# Nanobody replacements against an LprI N-terminal domain-containing protein

Target, a *Salinivibrio* lysozyme inhibitor LprI N-terminal domain-containing protein (possibly a single domain of it): MLCRKATLLLLISLPIVGHALTWEEFLKSEMDRTYSALEEKASNCRKNRQPLEPIKESWFVNLSRSEKVAATGYIKHLAEIDCWGKELSSYNSALLAYTSESKDTQYLDEWLELSNVYRSDDFKHEFDALNVKSLVKWYNRQSTVMPFDMIEFLEQYPEFQNSNE

Starting nanobody (VHH): QVQLVESGGGLVQAGGSLRLSCAASGRSFIVAFLGWFRQAPGKERDIVAAINWETGHTYYADSVKGRFTISRDNAKNTVYLQMNSLKPEDTAVYYCNAKALQRGAAGLYSSWGQGTQVTVSS

Predicted complex (target, then binder):
Amino acid sequence: MLCRKATLLLLISLPIVGHALTWEEFLKSEMDRTYSALEEKASNCRKNRQPLEPIKESWFVNLSRSEKVAATGYIKHLAEIDCWGKELSSYNSALLAYTSESKDTQYLDEWLELSNVYRSDDFKHEFDALNVKSLVKWYNRQSTVMPFDMIEFLEQYPEFQNSNE
Amino acid sequence: QVQLVESGGGLVQAGGSLRLSCAASGRSFIVAFLGWFRQAPGKERDIVAAINWETGHTYYADSVKGRFTISRDNAKNTVYLQMNSLKPEDTAVYYCNAKALQRGAAGLYSSWGQGTQVTVSS
Repeated sequence: MLCRKATLLLLISLPIVGHALTWEEFLKSEMDRTYSALEEKASNCRKNRQPLEPIKESWFVNLSRSEKVAATGYIKHLAEIDCWGKELSSYNSALLAYTSESKDTQYLDEWLELSNVYRSDDFKHEFDALNVKSLVKWYNRQSTVMPFDMIEFLEQYPEFQNSNE
Repeated sequence: QVQLVESGGGLVQAGGSLRLSCAASGRSFIVAFLGWFRQAPGKERDIVAAINWETGHTYYADSVKGRFTISRDNAKNTVYLQMNSLKPEDTAVYYCNAKALQRGAAGLYSSWGQGTQVTVSS
């Protein structure tokens, strides 16, 4: 699509004054800047991943293999939000402001797709079976859950070890 | 709805200073971004300065950079525009406008106020 601002600028040309920003242009710049900050913070959080000790409570231990995958994904998501949540909030604010001003939903649609923490059809049954109350209660008792490697965590349980997959 | 009221305009000699205020009223909202705009007669309304409320990041149009400063007072829900070294070319009606979440509504809302006149005499 030809850029609207480029077309408008050509139609209105003269005199040579500094380019005046619109709300839309300013908000696009803010969306891009906050996204870059989020990417940088998330990268740092991932570089600082820490092992997570096995969960020994019955609400987790008694989950099936696929349910443990779903629960671990949820815990991973919580740890990631704790690590880069401030930057995420800033990006979300700029994204929503840009979308509202421009009526361009492209970036919001892409963001919602990328931010889905579980696939609806593949894990819905497993996620619906989770005792989220017990999970969150366990999570809140931890001093800090740093981002962690999900595969390394799950391999601490017998059903995920290389014996008979 | 967020209501924005501009104040602090007036007549000033070239080289002088003014401080504009943008007071937001209405409860239960979160300001995300705020901008100062100006409109001279027969001209379009142009952005002068803006602030990302959450991060504190600021923007200034080239024509005012180094002369104007945007700032905020979160306790009073007020944004200021300090205008120094004023020139006759700064003569305009100044407006503030915001992108803000309104409690109980889904989305960002902004409205234009009546503005405040700034006149810089030579």

The target site is mostly helical. Its W23, F26, L27, A94, L96 and A97 offer nonpolar surface, as do loop residues A20 and L21, while E30, R33, T34, S90, S93, S100 and E101 supply polar groups.

All structures and binding effects here are computed, and none has been tested experimentally. Numbering is sequential along each chain, with no antibody scheme applied. Each round changes the nanobody and is compared with the baseline, the best design so far.

## Round 1: L108V

With L108V in CDR3, the modelled interaction gets stronger. Leucine rests against target L96 and A97, with a backbone hydrogen bond to S100. Valine keeps L96 and lies against S100 in place of A97, suggesting that a shorter nonpolar side chain fits this helix surface more comfortably. L108V enters the baseline.

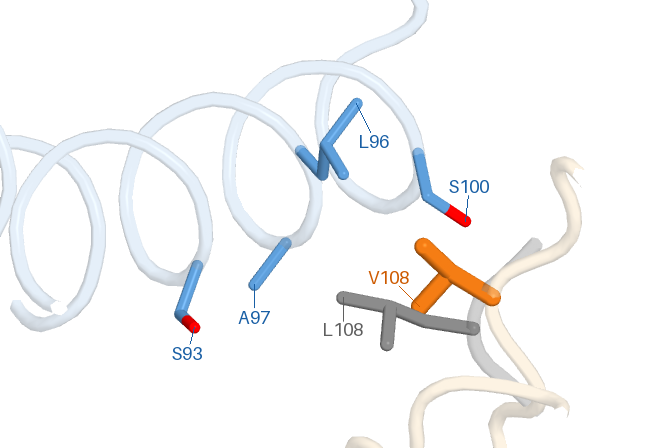
L108V beside target L96, A97 and S100, with the old side chain gray, the new one orange and target residues blue. The close-ups each come from a single predicted structure, whose polar contacts are dashed; the text follows the consensus of the predictions, so the two can differ.

## Round 2: K99P+S110F

The CDR3 pair K99P+S110F ranks worse. Lysine lies along target W23, L27 and A97 and forms a salt bridge with E101. Proline retains the nonpolar contacts but loses E101, and F110 finds no lasting partner where serine grazed that glutamate. Binder N97 also loses its hydrogen bond to target W23, possibly because proline constrains the loop. Neither replacement is kept.

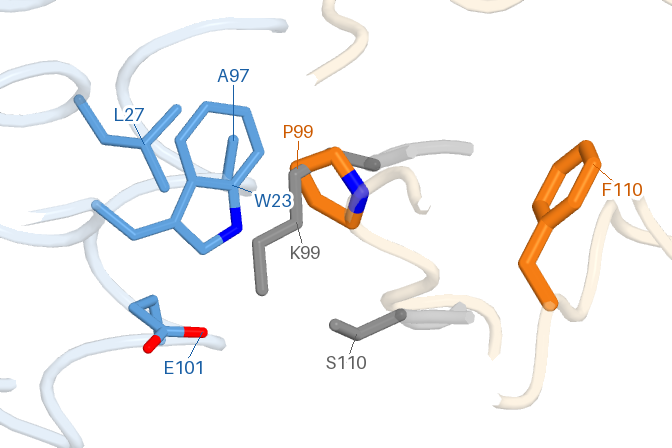
K99P+S110F with target W23, L27, A97 and E101.

## Round 3: L34M+N97L+V108L+S110H

L34M+N97L+V108L+S110H is predicted to diminish binding. In CDR3, L97 still touches target W23 but cannot accept a side-chain hydrogen bond as asparagine did, while H110 gains one to target E101. CDR1 position 34 stays marginal. The lost bond and the reversal of round 1 are both plausible costs, and the baseline stands.

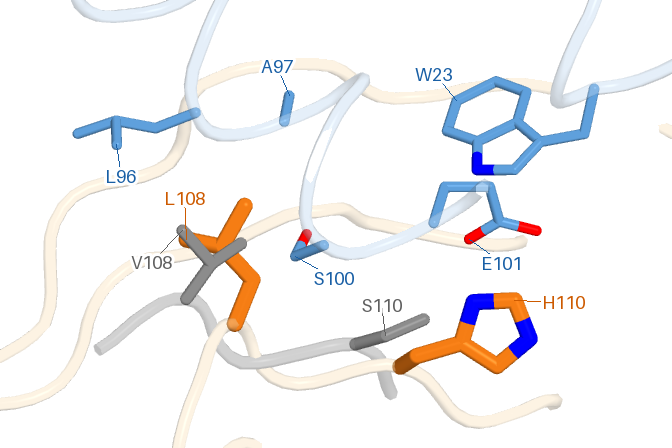
V108L and S110H with target L96, A97, S100 and E101.

## Round 4: F33Y+A50S+E54W+H57L

F33Y+A50S+E54W+H57L ranks far worse and is dropped. The variant has no reliable placement, so only the old contacts can guide interpretation. In CDR1, F33 spans target W23, F26, L27, E30, S93, A94 and A97. In CDR2, A50 meets target F26, while E54 and H57 hydrogen-bond to target S93 and E30. The set puts hydroxyls into largely nonpolar surroundings and hydrophobic groups into polar ones, and either could hurt.

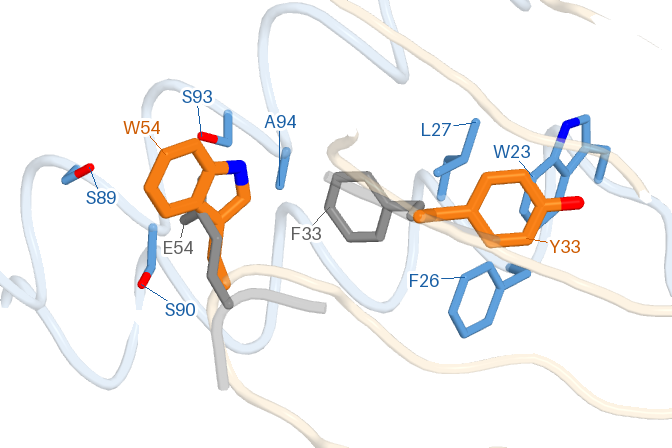
F33Y and E54W laid onto the earlier design's pose, near target W23, F26, L27, S90 and S93.

## Round 5: A50W

A50W alone is expected to reduce affinity sharply, and the complex can no longer be modelled with confidence. The methyl group of this CDR2 alanine sits directly against target F26, probably leaving too little room for an indole ring. Alanine stays.

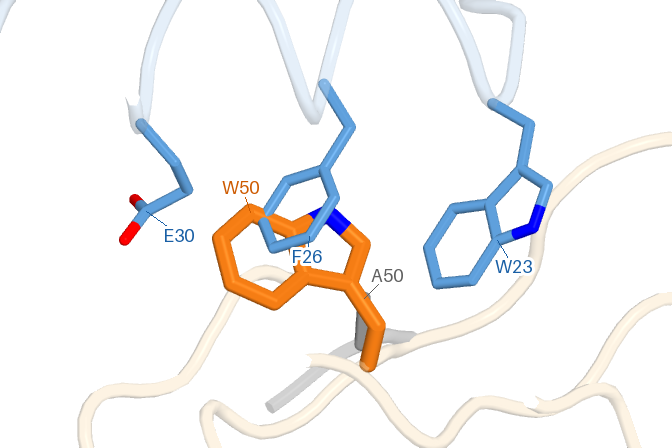
A50W laid onto the earlier design's pose, with target W23, F26 and E30.

## Round 6: K99N

The modelled interaction gets much weaker with K99N, and no trustworthy binding arrangement emerges. Asparagine lacks both the charge that pairs with target E101 and the hydrocarbon stretch that covers W23, L27 and A97. A short polar amide seems poorly suited to that surface, so the baseline keeps lysine.

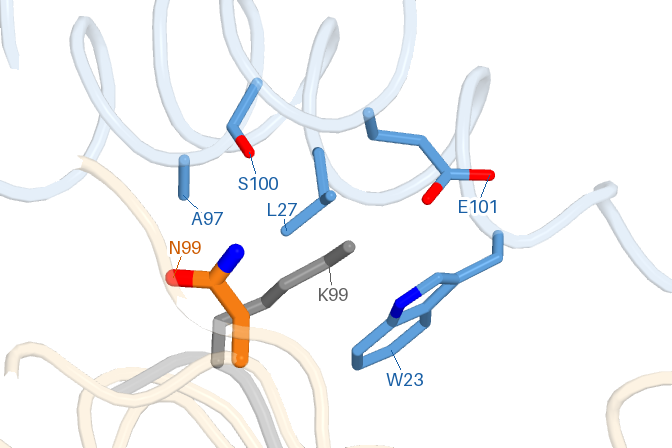
K99N with target W23, L27, A97 and E101.

## Round 7: G35S+Y59R

G35S+Y59R ranks far worse, leaving the nanobody's placement uncertain. In the baseline, CDR1 G35 just brushes target W23, and the CDR2 Y59 ring covers target L21 and F26. Serine may crowd the tryptophan, or arginine may bring charge to a nonpolar patch. Both are discarded.

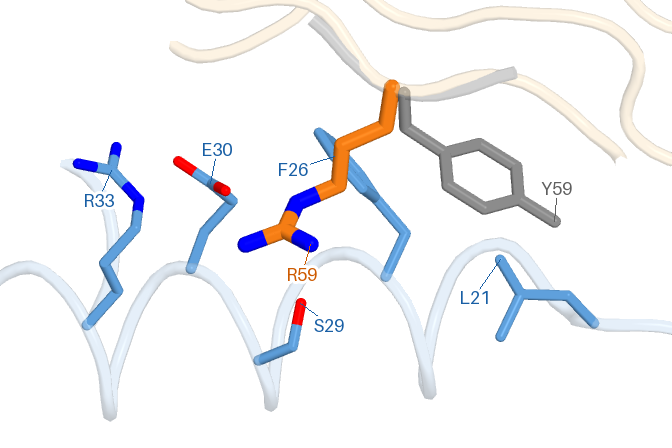
Y59R laid onto the earlier design's pose, near target L21, F26, E30 and R33.

## Round 8: E54S+K99I

E54S+K99I is predicted to boost binding. Isoleucine preserves lysine's contacts with target W23, L27, A97 and E101 without the salt bridge, so nonpolar coverage may matter more here than charge. At position 54, serine hydrogen-bonds to target S90 where glutamate reached S93. Binder Y59 also gains a hydrogen bond to the target L21 backbone, and binder S110 gains one to target E101. The pair joins the baseline with its separate contributions unresolved.

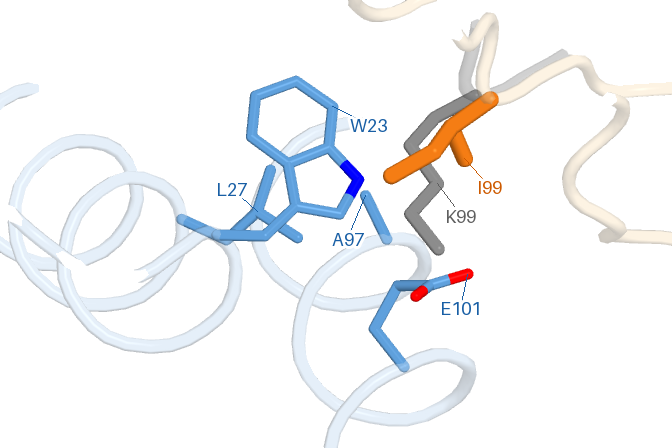
K99I with target W23, L27, A97 and E101.

## Round 9: F33N+Y59E

A large drop in affinity is expected from F33N+Y59E, which yields no dependable complex. The pair exchanges the aromatic rings on either side of target F26 for an amide and a carboxylate. This probably leaves the target's hydrophobic surface, including L21, W23 and L27, poorly covered. The baseline is unchanged.

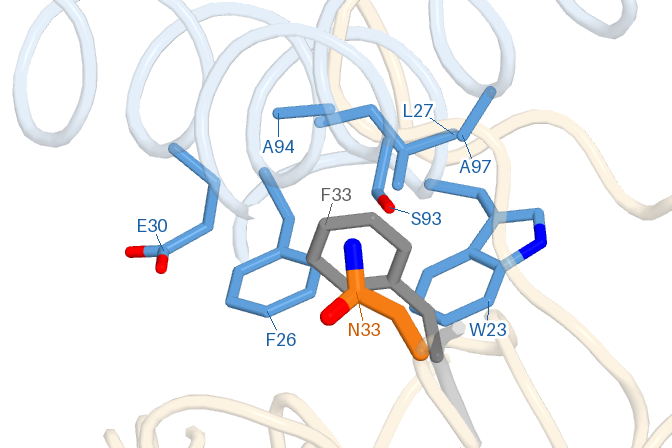
F33N laid onto the earlier design's pose, with target W23, F26, L27 and A97.

## Round 10: Y59L+I99M

Y59L+I99M ranks far worse and is set aside. Leucine still touches target L21 and F26 but cannot make tyrosine's hydrogen bond to the L21 backbone. Methionine keeps target W23, L27 and A97 while losing E101, as does binder S110. Hydrophobicity alone appears insufficient, though the two replacements cannot be judged separately.

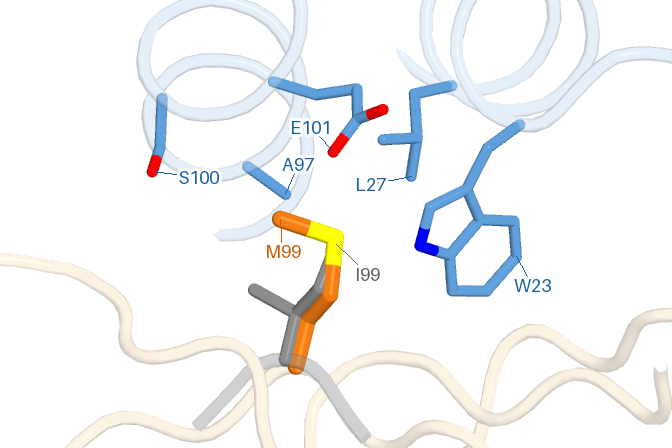
I99M with target W23, L27, A97 and E101.

## Round 11: F33L

F33L by itself makes the modelled interaction much weaker, with no convincing position for the nanobody. Leucine is still hydrophobic, so the likely loss is the broad, flat ring that reaches from target W23 and F26 across to A94 and A97. Phenylalanine remains.

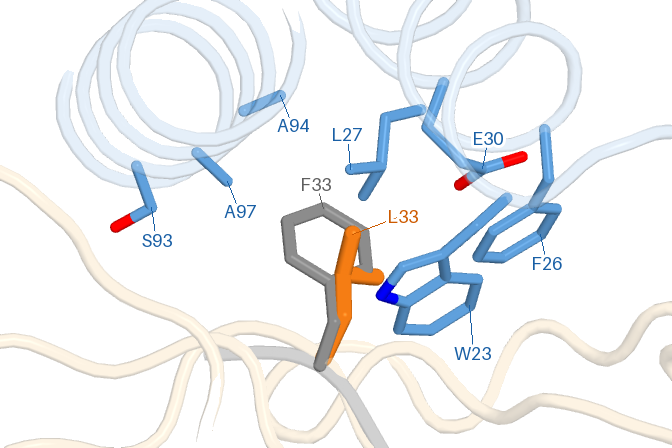
F33L laid onto the earlier design's pose, with target W23, F26, A94 and A97.

## Round 12: A32L+L34M+T55D+Y109S

A32L+L34M+T55D+Y109S is expected to enhance affinity. The clearest change is in CDR2, where threonine only skimmed the target and aspartate forms a salt bridge with target R33, despite sitting near the like charge of E30. CDR1 L32 extends a faint contact with target S93 to L96 and A97, while binder positions 34 and 109 remain peripheral. The salt bridge is a plausible contributor but is not tested alone. All four are carried forward.

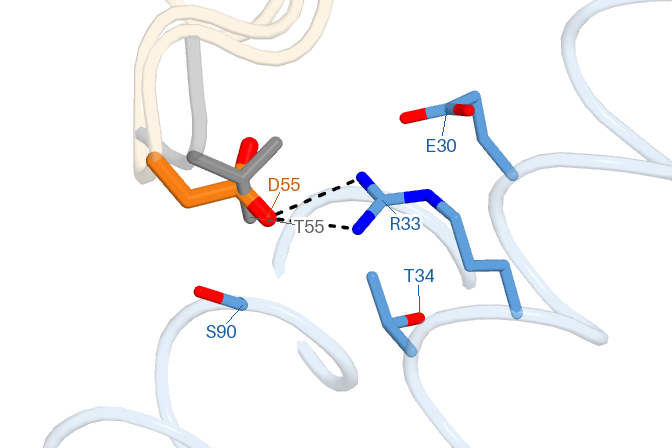
T55D with target E30, R33, T34 and S90.

## Round 13: M34L+G35V+S54V+H57Y

M34L+G35V+S54V+H57Y is predicted to diminish binding greatly. V35 now presses against target W23, while binder F33 and A50 lose touch with it, hinting at crowding. Y57 stays beside target E30 and R33 without histidine's hydrogen bonds to them, and V54 gives up serine's bond to target S90. Position 34 drifts out of contact. None is retained.

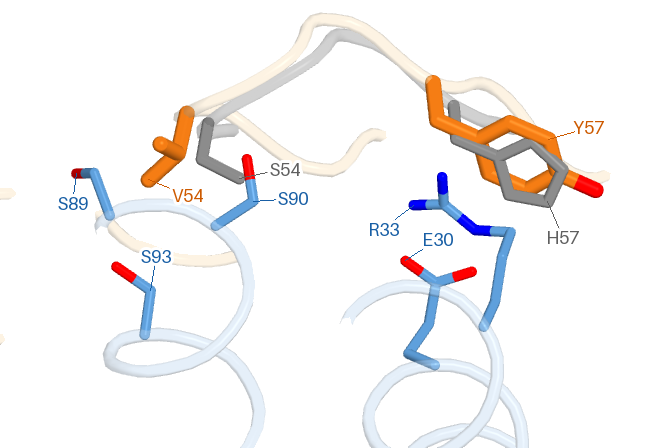
H57Y and S54V with target E30, R33, S89 and S90.

## Round 14: S28N

S28N leaves predicted binding about the same. Neither serine nor asparagine at this CDR1 position makes a persistent contact with the target, which fits the neutral result. The baseline keeps serine.

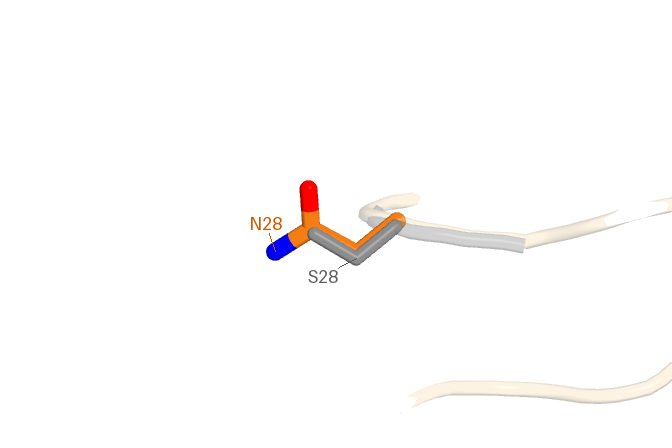
S28N, with no target residue close enough to be drawn.

## Round 15: M34K+G35F+A50P+S54T

Under M34K+G35F+A50P+S54T, the modelled interaction gets weaker. F35 reaches target F26 and P50 keeps that contact, but binder positions 33 and 50 lose target W23. The hydrogen bonds from binder Y59 and N97 also disappear. T54 bonds to target S93 in place of S90, and K34 stays clear of the target. Added bulk may again be disturbing the fit around the tryptophan, and the set is dropped.

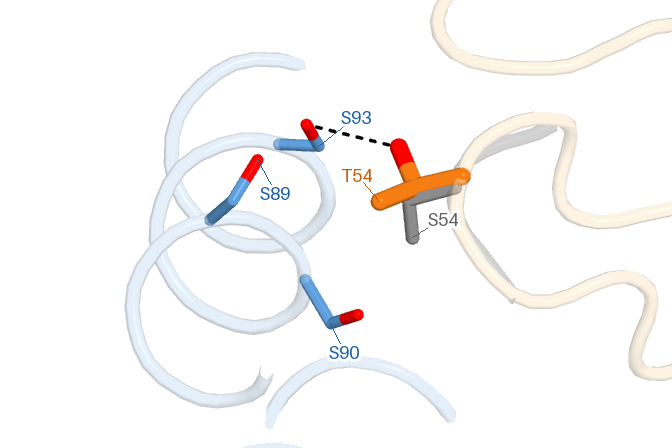
S54T with target S89, S90 and S93.

## Round 16: I30R+S54V+H57N+S110G

I30R+S54V+H57N+S110G ranks about level with the baseline, which stays. N57 preserves the hydrogen bond to target E30 but only touches R33. V54 and G110 lose their bonds to target S90 and E101, and CDR1 position 30 remains outside the interface. These lost bonds seem dispensable in this combination, making S54V an unlikely sole cause of the round 13 result.

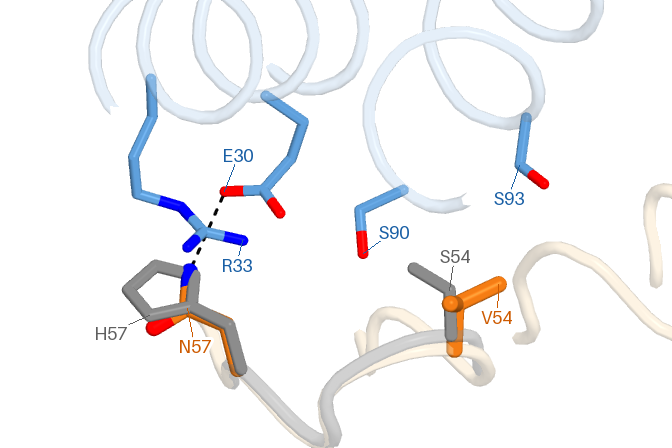
H57N and S54V with target E30, R33, S90 and S93.

## Final design

The best design comes from round 12 and carries A32L+L34M+E54S+T55D+K99I+L108V+Y109S. It ranks far better than the start, with moderate confidence in its predicted interface.

Final sequence: QVQLVESGGGLVQAGGSLRLSCAASGRSFIVLFMGWFRQAPGKERDIVAAINWSDGHTYYADSVKGRFTISRDNAKNTVYLQMNSLKPEDTAVYYCNAIALQRGAAGVSSSWGQGTQVTVSS

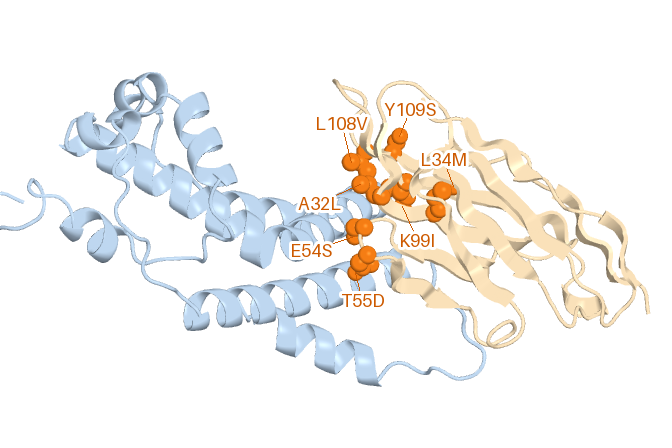
The whole final complex, with the target pale blue, the binder pale orange and side chains that differ from the start as orange spheres.

## What the target wants

The predictions favor close nonpolar coverage of target W23, F26, L27 and A97. On the binder, that means phenylalanine at 33, a small alanine at 50 and isoleucine at 99, supported by framework F37 and I47. Valine is preferred to leucine at 108, against target L96 and S100. Binder Y59 and N97 add hydrogen bonds to the target L21 backbone and W23, and G35 leaves room for the tryptophan, though these three were only replaced in combinations.

Around target E30 and R33, the favored design offers polar partners: N52, D55 and a hydrogen-bonding residue at 57. Binder positions 28, 30, 54 and 110 appear more tolerant.

The modelled results argue against losing the ring at binder 33, adding bulk at 50 or putting a short polar side chain at 99. More tentatively, they discourage enlarging position 35 or placing a charge at 59.